# Minibinder edits against a DUF1488 protein

A tyrosine on a strand, flanked by loops, is the landmark of this site on the target, a DUF1488 domain-containing protein from Alphaproteobacteria. All structures and outcomes here are computed predictions, not measurements.

Target sequence: MIEFPNHSRSYDRTRRAVRFWGYDSAMEASFFIDEGALRRIQPDAPPDESGFLTAFDSNRDRICAAAARLYVRGSRGSYDLVAANF

Starting minibinder, 67 residues: MTLYEEIQALKRELRELMKGRISRRNREHYNRFLAIDISPSISEKALRVFVRIFKALVRRAKAELAQ

In silico complex, binder last:
């Protein structure tokens, strides 16, 4: 079962996405939620780095639930969340 | 002992184990976890998850040293 106890996140300007981390026991996986997904979740978020980070923080539980649905143990080290996942 | 104090104790134990013969790859792996910023004010649920994580890391390090 993947879990998200680490509330840290960062904005990745190259990917235009917010990065966060999930943990399956002692295994770490990276997740990237793109701006399109964040705009679907919170349409009124300012379209800048600070606005996307705020949208992430305000919707963290929903975003982490979607990340858990994508996760496959042993499959990948990183996953992408897009608007279609919401 | 609080959950936060238990996490700090487990992190200290892991650091001591890492003074032994631990592979470079596993050392880098443990260091990533040791670098996580764990606030004492996070939820009890999150603290319990971190306790389980660090217990698993300590077990893995002990197993490597025993080989």
């Amino acid at each position: 079962m993947i879990e998200f106890p680490n509330h840290s996140r960062s904005y990745d300007r190259t990917r235009r996405a917010v990065r966060f981390w999930g943990y399956d026991s002692a295994m770490e996986a990276s997740f990237f939620i793109d701006e399109g997904a964040l705009r679907r979740i919170q349409p009124d978020a300012p379209p800048d780095e600070s606005g996307f980070l705020t949208a992430f923080d305000s919707n963290r539980d929903r975003i982490c639930a979607a990340a858990a649905r994508l996760y496959v143990r042993g499959s990948r080290g990183s996953y992408d969340l897009v608007a279609a996942n919401f | 002992m609080t959950l936060y104090e238990e996490i700090q104790a487990l992190k200290r134990e892991l650091r001591e184990l890492m003074k032994g013969r631990i592979s470079r790859r596993n050392r880098e792996h443990y260091n990533r976890f040791l670098a996580i910023d764990i606030s004492p004010s996070i939820s009890e649920k999150a603290l319990r998850v971190f306790v389980r994580i660090f217990k698993a890391l300590v077990r893995r390090a002990k197993a490597e040293l025993a080989q």

That tyrosine, target Y23, meets binder F33 from helix 2, I36 from a loop and I53 from helix 3. Helix 3 also lies against target E3, P5, N6 and A26, while helix 2 reaches target A26 and E28. Each trial is made from the baseline, the best design so far, and compared with it.

## 1. R32H

Note on R32H: predicted binding drops sharply. Binder R32, on helix 2, forms a salt bridge with target E28, whereas the histidine variant cannot be placed reliably. Histidine is shorter and mostly neutral, so it probably cannot maintain the charge pair. R32 stays.

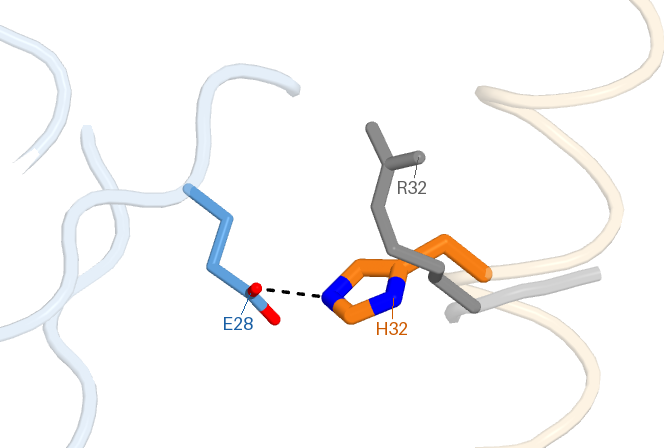
R32H beside target E28, with the old side chain in gray, the new one in orange and the target in blue. In every panel, a dashed line is a polar contact in that particular model; the text follows the consensus of the predictions, so the two can differ.

## 2. I53R

The model says I53R greatly weakens the interface. Binder I53 rests against target Y23, and with arginine no dependable binding arrangement emerges. A long, flexible, charged side chain likely fits poorly where a compact hydrophobic one sat. I53 stays.

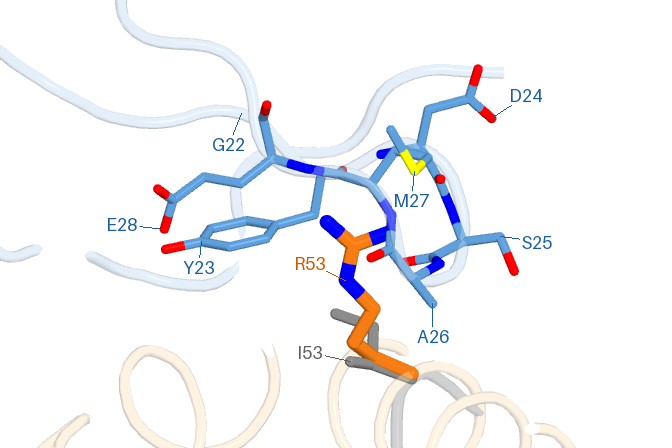
I53R laid onto the earlier design's pose, with target residues G22 through E28.

## 3. A46G

Against the target, A46G makes for an essentially unchanged binder in the prediction. Binder A46, on helix 3, leans on target P5, which glycine hardly reaches. Elsewhere, the backbone of binder D37 gains a hydrogen bond to target N6, and binder R32 settles against target E28 but nears the like-charged target R19. These shifts may cancel out, and the edit is not kept.

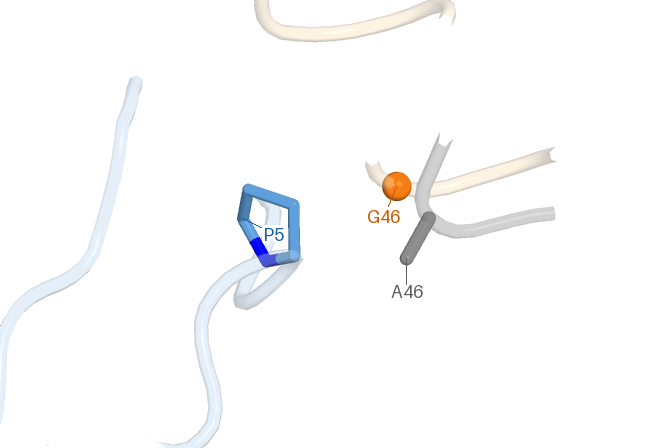
A46G next to target P5.

## 4. I53M

The I53M edit severely compromises predicted affinity. Both side chains contact target Y23, so the contacts do not explain the loss. Isoleucine's branched shape may matter, since methionine, like arginine, is longer and more flexible. The baseline stands.

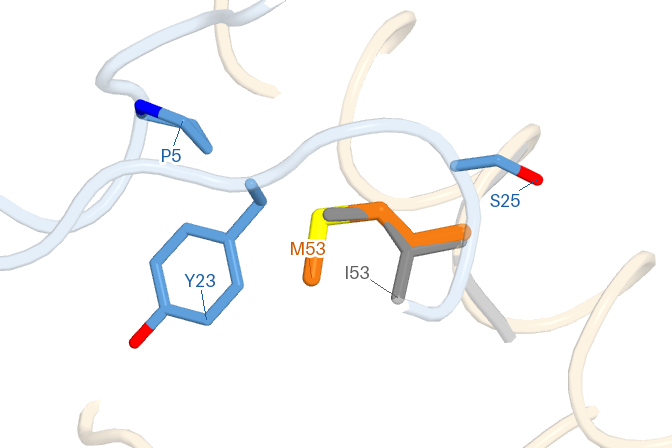
I53M with target P5, Y23 and S25.

## 5. A46D

Once A46D is made, the modelled interaction is strengthened. Aspartate keeps alanine's contact with target P5 and adds a hydrogen bond to target H7. Gaining a polar partner without giving up packing is the likely benefit. A46D enters the baseline.

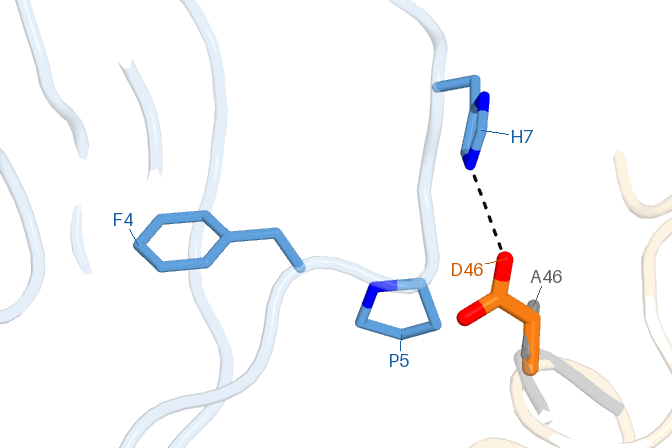
A46D with target F4, P5 and H7.

## 6. I42Y

Note on I42Y: predicted binding goes up. Binder I42, in a loop, has no lasting contact with the target. Tyrosine lies against target H7 and hydrogen-bonds to its backbone, which plausibly helps by extending the interface along the target loop. I42Y is carried forward.

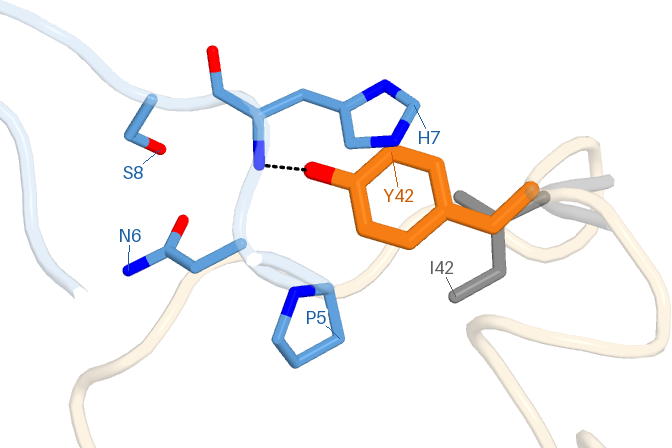
I42Y with target P5, N6, H7 and S8.

## 7. F33Y

The model says F33Y weakens the interface. Binder F33 nestles among target Y23, A26 and E28. Tyrosine keeps the first contact but exchanges packing on the other two for hydrogen bonds to their backbone. Those bonds may not repay the lost packing and the cost of removing water from a hydroxyl. F33 stays.

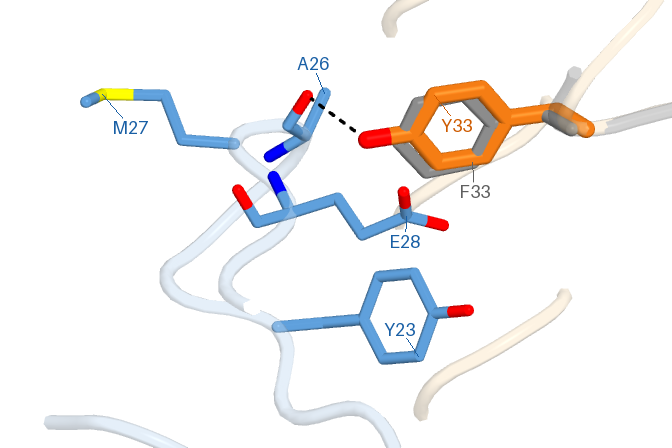
F33Y with target Y23, A26, M27 and E28.

## 8. F50I

Against the target, F50I is predicted to make a far worse binder. Binder F50, on helix 3, covers target P5 and N6, while isoleucine reaches only the proline. A broad aromatic face seems better suited to spanning this loop. The edit is dropped.

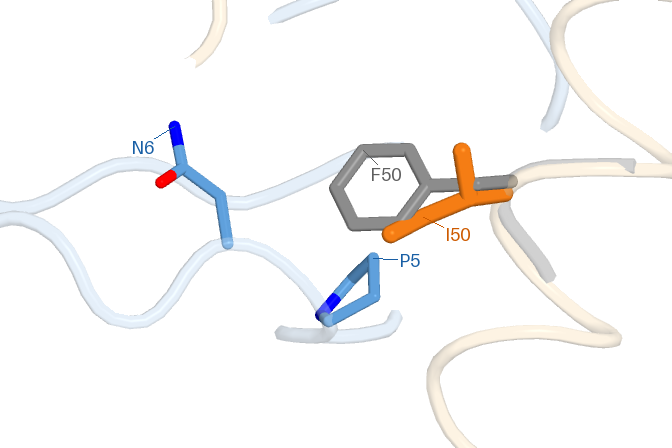
F50I with target P5 and N6.

## 9. Y42D + A56E

The Y42D + A56E pair leaves computed affinity about the same. Aspartate gives up the tyrosine's packing and backbone hydrogen bond at target H7. On helix 3, glutamate sits against target A26, which alanine only grazes. A gain may offset a loss, or both effects may be small. The pair is not adopted.

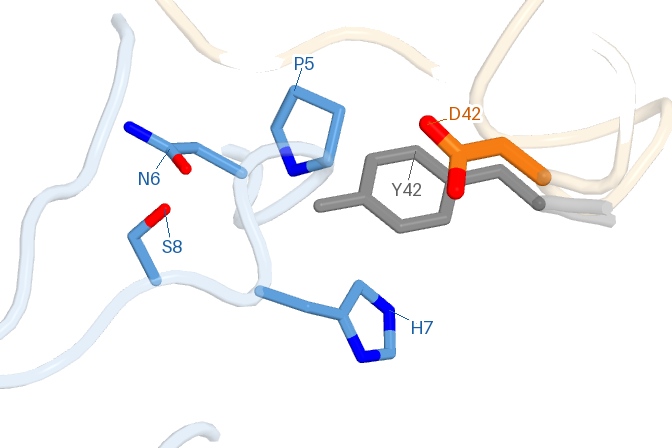
Y42D with target P5, N6, H7 and S8.

## 10. F50W + A56E

Once F50W + A56E is made, the predicted interaction is strengthened. Tryptophan retains the packing on target P5 and N6, reaches target Y23, and hydrogen-bonds to the backbone of target P5, something phenylalanine cannot do without a ring NH. Binder E56 again meets target A26, while binder I36 loses touch with target N6. The tryptophan's contacts offer a plausible explanation, but neither edit is tested alone. Both enter the baseline.

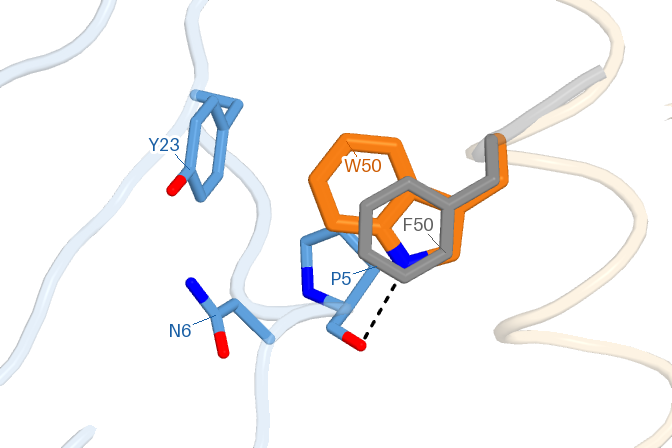
F50W with target P5, N6 and Y23.

## 11. Y42N + R60M

Note on Y42N + R60M: predicted binding roughly stays put. Asparagine loses the contacts with target H7 and just brushes target P5. Binder R60, on helix 3, skims target A26 and M27, and methionine skims only the former. As in trial 9, losing binder Y42 is tolerated alongside another edit, suggesting that it is not essential. Neither edit is kept.

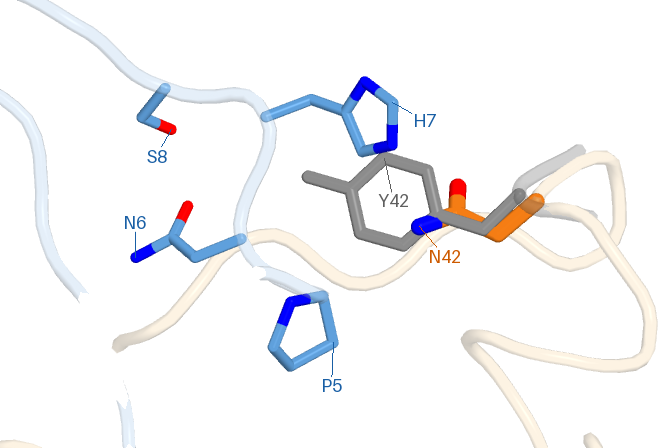
Y42N with target P5, N6, H7 and S8.

## 12. Y42W

The model says Y42W leaves the interface about as strong as before. Tryptophan loses the hydrogen bond to the backbone of target H7 but spreads across target P5, N6 and H7. Wider packing may make up for the missing bond. Y42 stays.

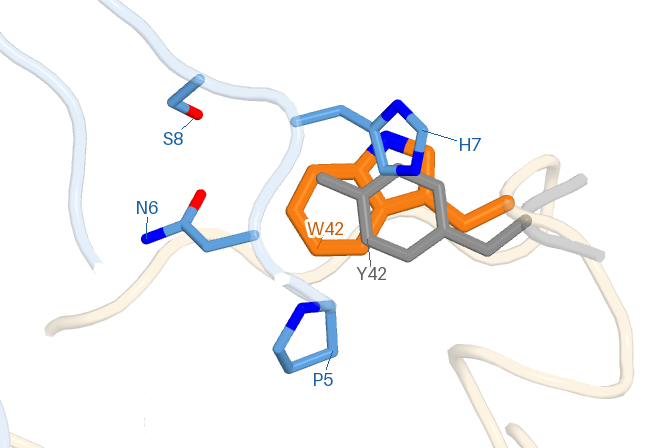
Y42W with target P5, N6, H7 and S8.

## 13. I36N

Against the target, I36N is expected to make a worse binder. Isoleucine in this binder loop presses against target Y23, whereas asparagine hydrogen-bonds to target N6 and Y23. As with F33Y, polar bonds appear to be a poor exchange for nonpolar packing here. I36 stays.

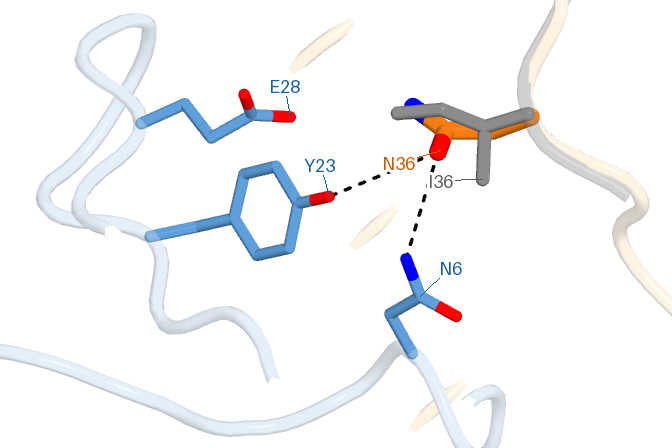
I36N with target N6, Y23 and E28.

## 14. Y42S + W50V

The Y42S + W50V pair severely compromises predicted affinity. Serine loses the hold on target H7. Valine still touches target P5 but gives up the backbone hydrogen bond and the packing on target N6 and Y23. Target N6 instead meets binder I36 and the backbone of binder D37, apparently to little avail. The drop echoes F50I, though the two edits cannot be separated. Both are discarded.

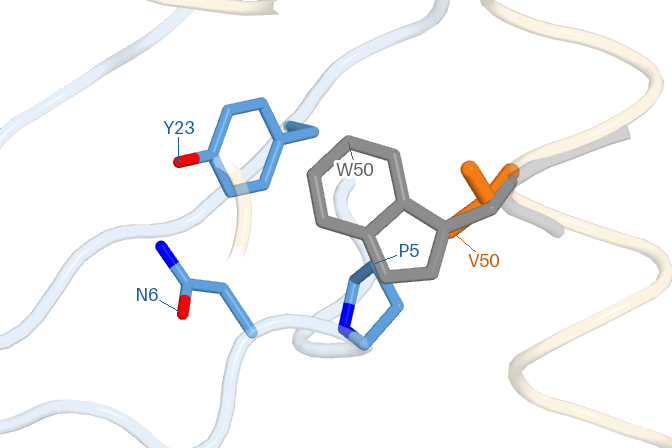
W50V with target P5, N6 and Y23.

## 15. I36F + D46N

Once I36F + D46N is made, the modelled interaction is badly undermined. Phenylalanine contacts target N6 in place of target Y23, while asparagine keeps aspartate's contacts with target P5 and H7. Elsewhere, binder Y42 loses both contacts with target H7, and binder W50 loses its hydrogen bond to target P5. Added bulk, lost charge or both may shift how the binder sits. The baseline stands.

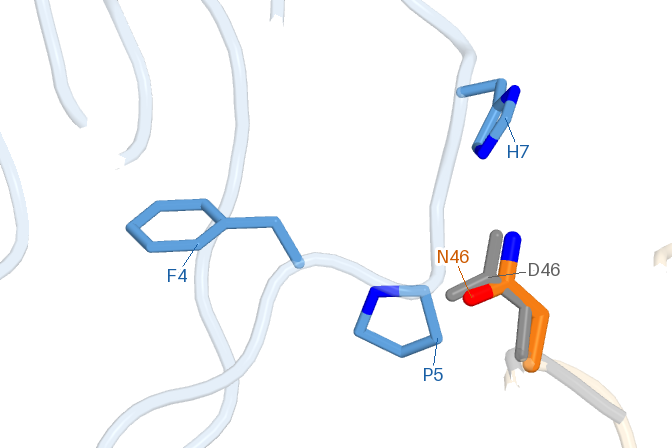
D46N with target F4, P5 and H7.

## 16. D46T + W50M

Note on D46T + W50M: predicted binding falls steeply. Threonine stays on target P5 but lacks the hydrogen bond to target H7. Methionine covers target P5 and N6, without tryptophan's backbone bond or its reach to target Y23. Binder Y42 also loses its hydrogen bond, while binder I36 regains target N6. The loss of polar anchors along the target loop is a likely cause. Neither edit is kept.

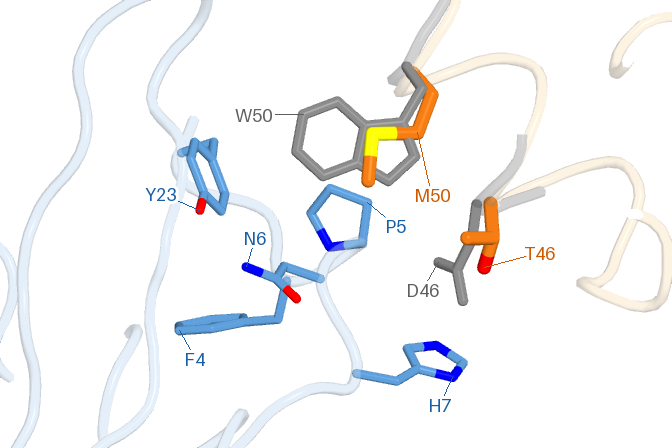
D46T + W50M with target F4, P5, N6, H7 and Y23.

## 17. W50M

The model says W50M weakens the interface. Methionine again keeps the packing on target P5 and N6 but loses the backbone bond and target Y23, and binder I36 returns to target N6. The drop is smaller than in trial 16, suggesting that D46T adds a cost there. W50 stays.

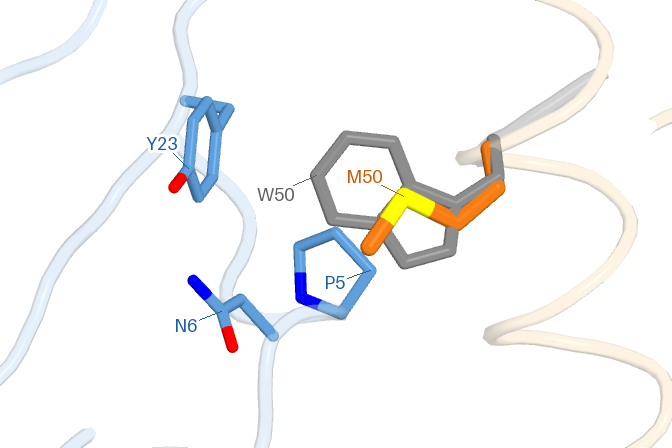
W50M with target P5, N6 and Y23.

## The best design

The best design carries I42Y + A46D + F50W + A56E. It is predicted to bind far better than the start, with a confidently modelled interface.

Final sequence: MTLYEEIQALKRELRELMKGRISRRNREHYNRFLAIDISPSYSEKDLRVWVRIFKELVRRAKAELAQ

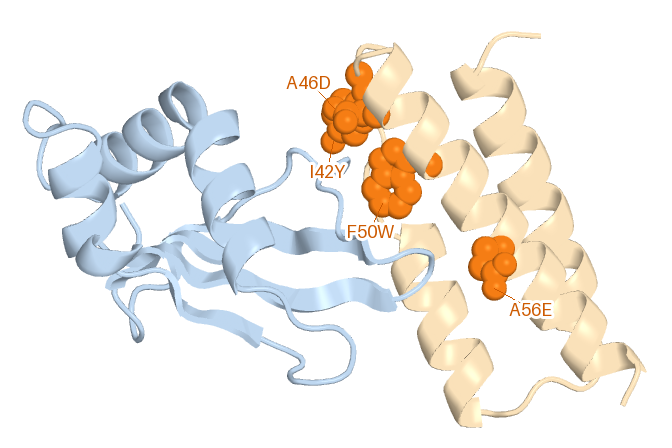
The whole final complex, with the target in pale blue, the binder in pale orange and the side chains that differ from the start as orange spheres.

## What this target wants from a binder

Along the target loop from P5 to H7, the predictions favor side chains that both pack and hydrogen-bond: tryptophan at binder position 50, aspartate at 46, and tyrosine at the more forgiving 42, where tryptophan does about as well.

Around target Y23 and A26, they favor hydrophobic side chains of the appropriate shape, namely binder F33, I36 and I53. Target E28 is better matched by arginine than histidine at binder position 32. Binder H29, E56 and L57 also meet target A26, binder V49 touches target E3 and P5, and binder R52 forms a salt bridge with target E3, though none of these is tested alone.

The predictions argue against smaller, nonaromatic residues at binder position 50, long flexible ones at 53, and trading packing for hydrogen bonds at 33 or 36.